Q: A tryptophan sits beside a pair of histidines at one end of this site on an MFS transporter from Peribacillus. What does a 68-residue minibinder make of it?

Target: MKNKNYHYLIHSQNLAMLGMNMAFPFYLLFIKGVGTSYTQFGLAYGLFTVSSALFYLPLGKWQDRYPKHYFLMGHSFGMAFAFLWIPSISELWQVYLFQILFGCLGAVQKNSEKALLAEYTDTSKRGTMLGNYHFWTTIFSGLAIMGSGFLIDFFTIDYLFYISSAFLFGSGLFLWRIEVNENN

Starting binder: SKIAELIQKAIEDIATILSYGDQLREIQAQPPSEENEKRKKETQILLIIAVVIFVITLQDLPEEYIDN

Predicted starting complex, target first:
Amino acid sequence: MKNKNYHYLIHSQNLAMLGMNMAFPFYLLFIKGVGTSYTQFGLAYGLFTVSSALFYLPLGKWQDRYPKHYFLMGHSFGMAFAFLWIPSISELWQVYLFQILFGCLGAVQKNSEKALLAEYTDTSKRGTMLGNYHFWTTIFSGLAIMGSGFLIDFFTIDYLFYISSAFLFGSGLFLWRIEVNENN
Amino acid sequence: SKIAELIQKAIEDIATILSYGDQLREIQAQPPSEENEKRKKETQILLIIAVVIFVITLQDLPEEYIDN
């Protein structure tokens, strides 16, 4: 009954995991390269995690009032836009800003993913459907990570972020197509 | 089966990607020239296309798996 939305969710999140994880190894190196100490590196990751935690509270309230699929679209398009700006980062304060942004977007993705999976899966087969969802999204994540090492030999780090951005944009388009049809 | 055909195609897509990688390694080993820079850019574009085709093939697998 909810199979179409479940399929589109898988397709969108496969592309999102692909995009986020293709550039991820180089993003970590990028953060390390901008900072001059382990303290600065730890603060950057701390800001990411604390921002996620703080954002969950208002996010939960907002998601009770508004359709959750729009929040997941916001994550996909928000990450796509953010990835276009990563090559321009040269200062530590910009890293901190992006870590806060990514923390908030990560909270959006996590909460929206869980809520939509609960909505789009059958109670009687939810374990099987969740296992299938995670299998595919994790396979795309793994292929992205392995593929990034191959691709960096032939492209600049900047181009990998641009390619990742394109996949994230495609993820948002999958969500936009489904949600537009269902809302009408 | 359709799943076996898609897995076979995915394997062929990977082989194509690796082939363009080998071509780029060969071009990068040659002396710089305007001709070699053009070949590099063209092969890079082909590599991106091959990656996109591979991703499209992979996206077809969840559809066939769920339907079967």

A: Its second helix runs past the target's Trp136, His7 and His11, and both its helices meet a greasy patch around the target's Phe150, Phe154 and Phe155. All structures and outcomes here are computed, and none is confirmed by experiment.

Q: What happens with Pro62→Glu and Tyr65→His in the binder's second helix?

A: Predicted affinity is higher, and this variant becomes the template. Glu62 keeps proline's packing against the target's Ile10 and Trp136 and adds a hydrogen bond to His11, although binder Glu63 loses its histidine bonds. His65 gives up target Asn132 but hydrogen-bonds to Trp136. Removing proline may also steady the helix.

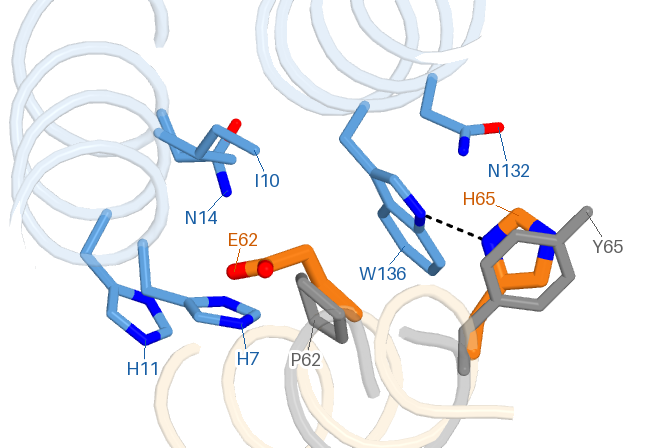
Pro62→Glu and Tyr65→His near target His11 and Trp136, with old side chains gray, new ones orange and target residues blue. Throughout, dashed lines are the polar contacts of just the one model drawn; the text follows the consensus of the predictions, so the two can differ.

Q: And the binder changes Leu18→Ile and His65→Leu?

A: Predicted affinity is about the same, so the template stays. Ile18, in the first helix, only grazes the target's Phe150, and Leu65 rests on Trp136 without histidine's hydrogen bond. A new bond from binder Glu62 to target His7 may compensate.

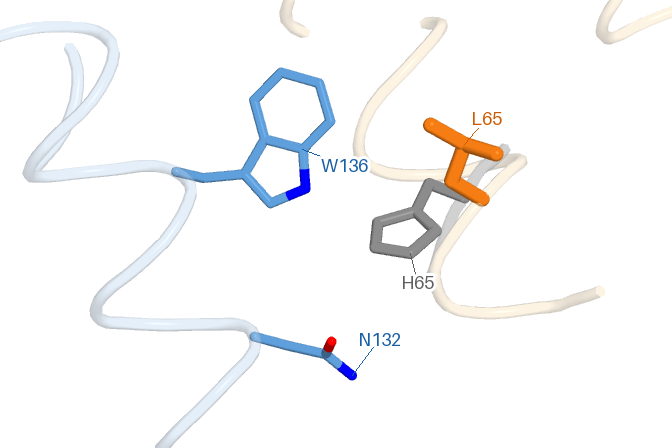
His65→Leu beside target Asn132 and Trp136.

Q: What about Ile17→Pro with Ile48→Val?

A: The pair is expected to hurt. Pro17 nearly loses the target's Phe150 and probably disturbs the first helix. In the second, the shorter Val48 keeps target Phe155 but no longer reaches Ile163.

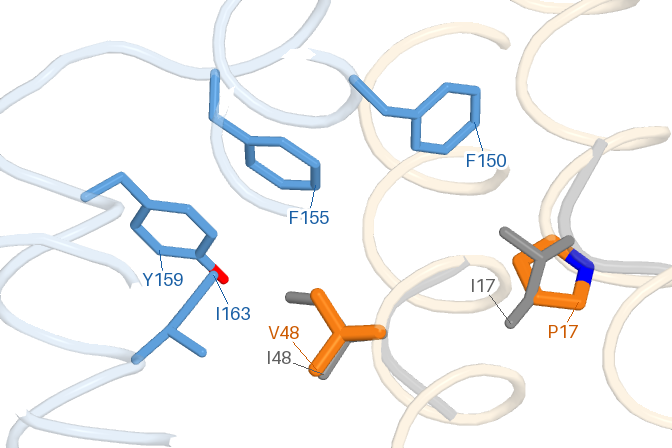
Ile48→Val and Ile17→Pro with target Phe150, Phe155 and Ile163.

Q: How do Gln28→Lys and Glu62→Ile fare?

A: They are inferior by the score. Lys28 loses glutamine's hydrogen bond to the backbone of target Asp153. Ile62 lies against the target's His11, Trp136 and Phe140 but cannot hydrogen-bond through its side chain, and binder His65 comes away from Trp136.

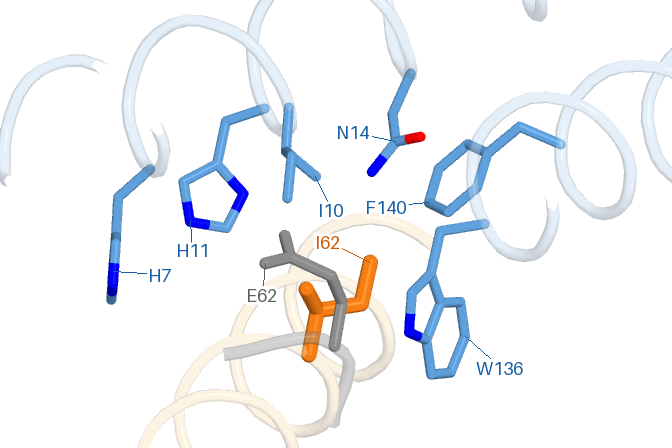
Glu62→Ile among target His11, Trp136 and Phe140.

Q: Suppose the changes are Ile17→Phe, Leu18→Phe and Ile48→Asp?

A: Predicted affinity is lower. Both new rings meet the target's Phe150, and Phe17 reaches Leu151, but binder Leu47 loses Phe150. Asp48 trades target Ile163 for a hydrogen bond to Tyr159, and its charge may be costly in such oily surroundings.

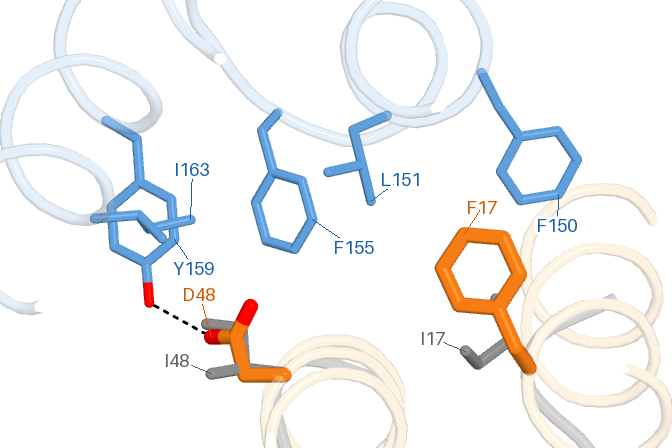
Ile48→Asp and Ile17→Phe near target Phe150, Phe155 and Tyr159.

Q: What do Leu24→Glu and Gln44→Tyr do?

A: They are expected to hurt badly, and the binder can no longer be placed with confidence. In the template, Leu24 covers the target's Phe154, while Gln44 hydrogen-bonds to that residue's backbone and leans on Phe155. Adding charge at one and bulk at the other plausibly undoes this anchor.

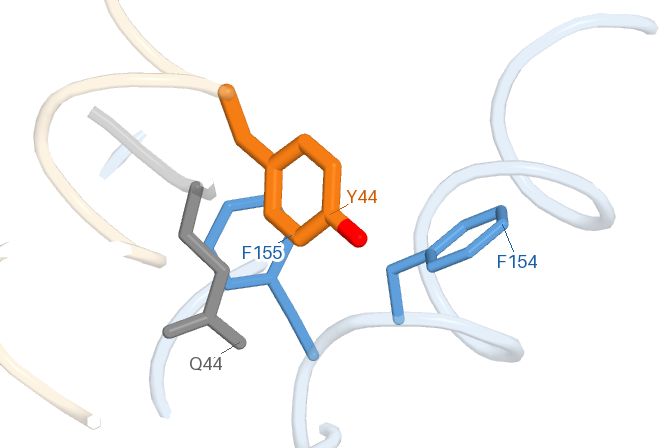
Gln44→Tyr beside target Phe154 and Phe155.

Q: And Ile17→Leu with Glu63→Ser?

A: The score hardly separates this variant from the template, which stays. Leu17 loosens on the target's Phe150, while Ser63 hydrogen-bonds to His11, which glutamate only brushed. The effects may cancel.

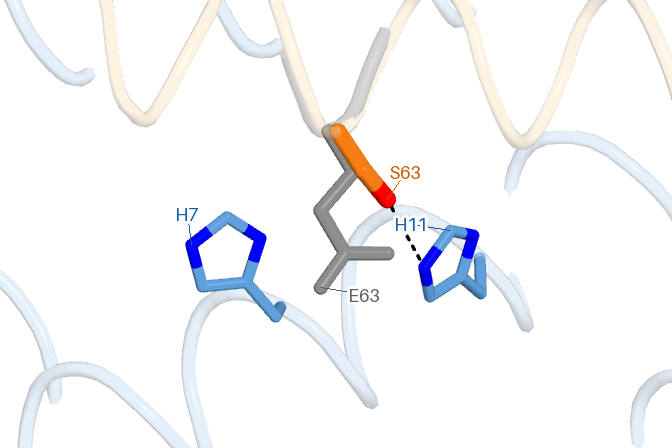
Glu63→Ser facing target His7 and His11.

Q: What comes of Arg25→Tyr, Ile48→Thr and Glu62→Phe?

A: Predicted affinity is essentially unchanged, and none is kept. Tyr25 retains the target's Phe154 and adds a hydrogen bond to Asp153. Thr48 exchanges its hydrophobic packing for a bond to target Tyr159. Phe62 spreads over the target's His7, Ile10, His11 and Trp136, giving up glutamate's bond to His11.

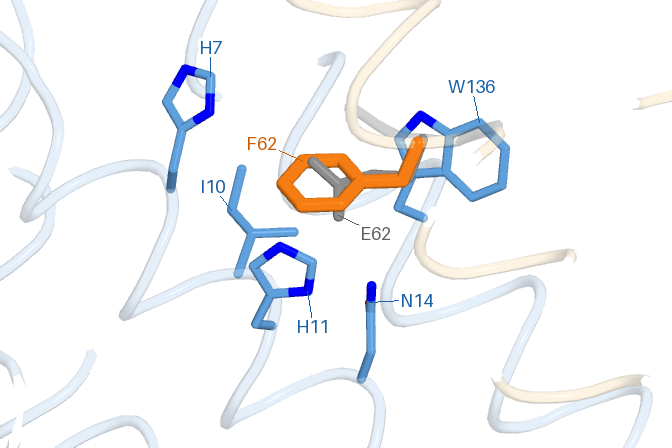
Glu62→Phe among target His7, Ile10, His11 and Trp136.

Q: How about Phe54→His and Leu58→Val, midway along the second helix?

A: This variant is inferior by the score. The more polar His54 all but loses the target's Leu143. Val58 keeps target Phe140 and adds Trp136 and Leu143, so touching more residues does not ensure a better prediction.

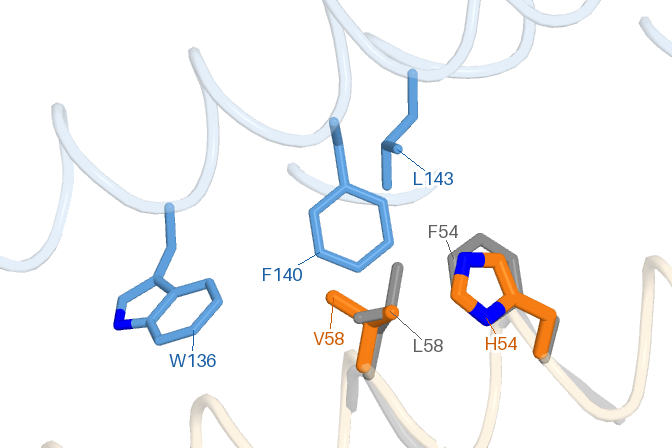
Leu58→Val and Phe54→His against target Trp136, Phe140 and Leu143.

Q: What is the effect of Gly21→Trp with Asp67→Thr?

A: Predicted affinity is lower. Where glycine made little contact, Trp21 presses on the target's Phe150 and Phe154 and bonds to the Phe150 backbone. But binder Ile17 and Leu18 lose Phe150, suggesting that the ring displaces its neighbours. Thr67 also drops aspartate's bond to target His7.

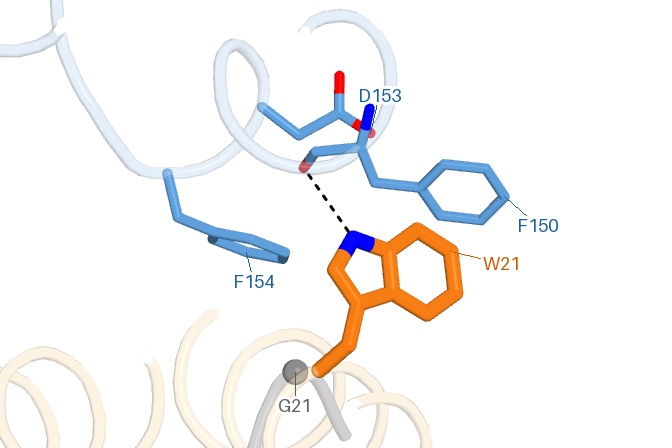
Gly21→Trp near target Phe150, Asp153 and Phe154.

Q: And Ile17→Tyr with His65→Thr?

A: Together they are expected to hurt. Tyr17 still sits on the target's Phe150, and Thr65 preserves both packing and hydrogen bonding with Trp136, so the contacts leave the decline unexplained.

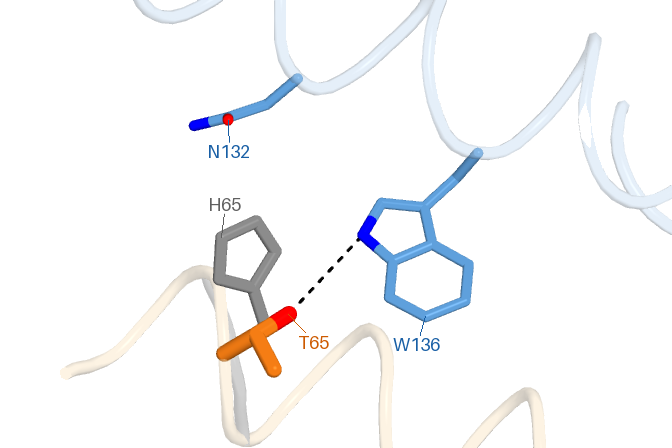
His65→Thr beside target Asn132 and Trp136.

Q: Where do Leu47→Val, Leu58→Trp and Glu62→Asp lead?

A: To much lower predicted affinity. Leu47 spans the target's Phe150, Leu151, Phe154 and Phe155, whereas valine keeps only Phe155, probably leaving a gap. Trp58 extends beyond target Phe140 to Trp136, Ile139 and Leu143. Asp62 bonds to the target's Asn14 and Trp136 but loses Ile10 and His11.

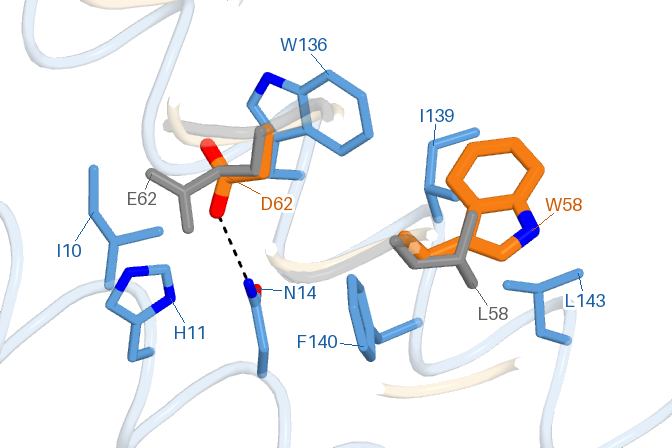
Glu62→Asp and Leu58→Trp near target Asn14, Trp136 and Phe140.

Q: What about Ile48→Leu, Glu62→Met and Glu63→Asp?

A: This variant is superior by the score and becomes the template. Leu48 keeps the target's Phe155 and Ile163. Met62 nestles among Ile10, His11 and Trp136 of the target, giving up the His11 bond, while Asp63 now bonds to both His7 and His11. Dividing packing and hydrogen bonding between neighbours may suit this mixed surface, though no change is isolated.

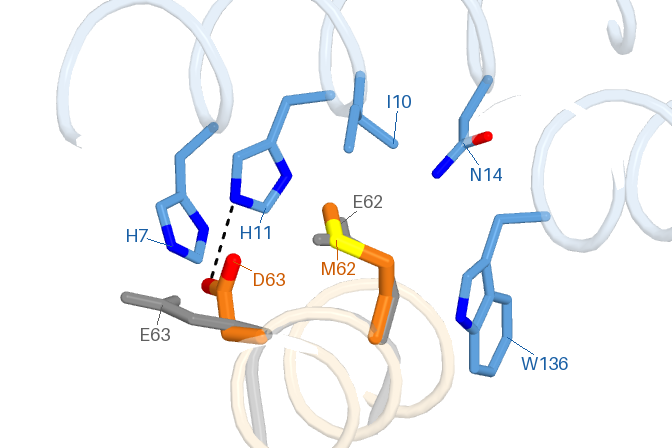
Glu62→Met and Glu63→Asp with target His7, Ile10, His11 and Trp136.

Q: How do Gly21→Val, Arg25→Asn and Ile66→Tyr compare with that template?

A: They are far inferior by the score. Val21 and Asn25 both touch the target's Phe154, but binder Leu47 loses it, Leu18 loses Phe150, and Gln28 loses its Asp153 bond. Crowding at binder position 21 may again contribute. Tyr66 keeps the target's Tyr6 and His7 and adds a bond to Asn3.

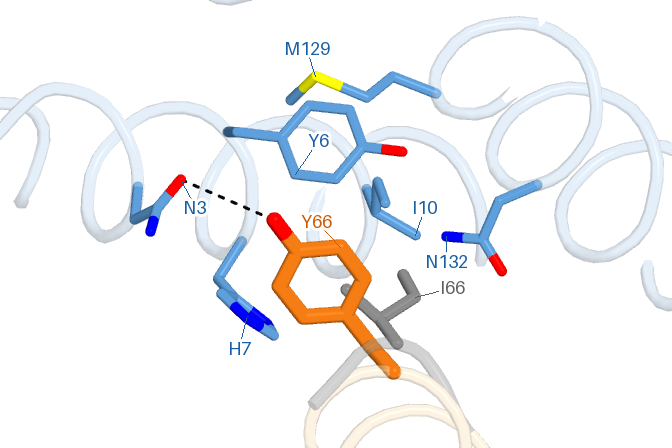
Ile66→Tyr near target Asn3, Tyr6 and His7.

Q: And Leu58→Ile, Met62→Gln and Asp63→Glu?

A: Predicted affinity is lower. Ile58 adds the target's Trp136 and Leu143 to Phe140. Gln62 replaces packing on target His11 with hydrogen bonds to His11 and Asn14. The longer Glu63 scarcely reaches either histidine, and losing aspartate's bonds may outweigh those gains.

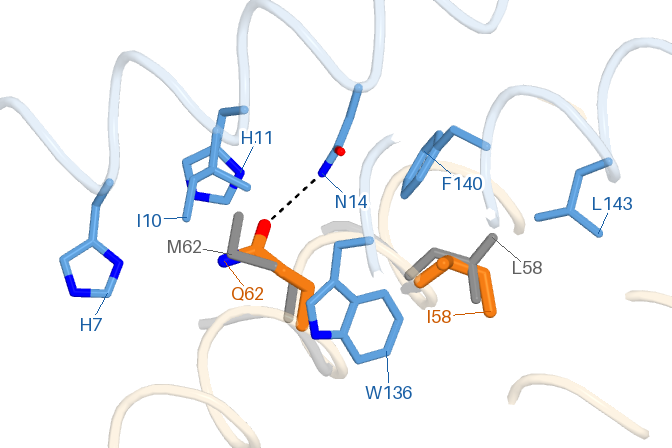
Met62→Gln and Leu58→Ile near target His11, Asn14, Trp136 and Phe140.

Q: Which design comes out best?

A: The one carrying Ile48→Leu, Pro62→Met, Glu63→Asp and Tyr65→His relative to the start. Its predicted affinity is far higher, and its interface is modelled with confidence.

Final binder: SKIAELIQKAIEDIATILSYGDQLREIQAQPPSEENEKRKKETQILLLIAVVIFVITLQDLMDEHIDN

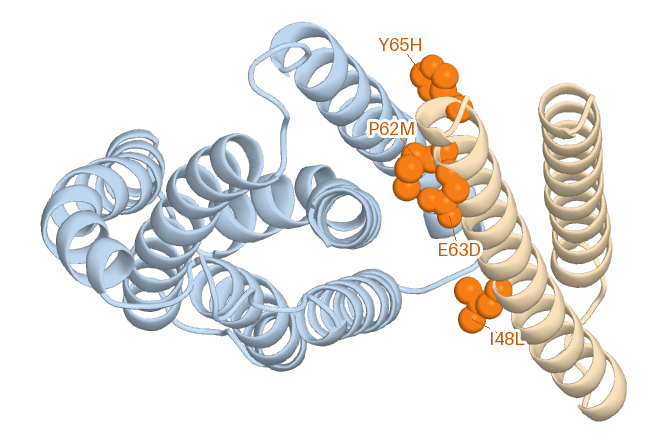
The final complex, with target pale blue, binder pale orange and side chains that differ from the start as orange spheres.

Q: What does this target want from a binder?

A: Changes come in groups, so single-position preferences are inferences. At the target's phenylalanine patch, the predictions favor aliphatic binder residues at 17, 18, 24, 47 and 48, glycine at 21, and glutamines at 28 and 44 to bond with the target backbone. Binder Phe54 and Leu58 cover the target's Leu143 and Phe140, while the unchanged Gln59 bonds to His11 and Asn14.

Around the target's Trp136 and histidines, they favor flexible, hydrophobic Met62 beside short, hydrogen-bonding Asp63, with His65 on the tryptophan and Ile66 and Asp67 at His7. They argue against helical proline, bulk at binder position 21, a shorter side chain at 47, charge at 24 or 48, and new contacts that displace existing ones.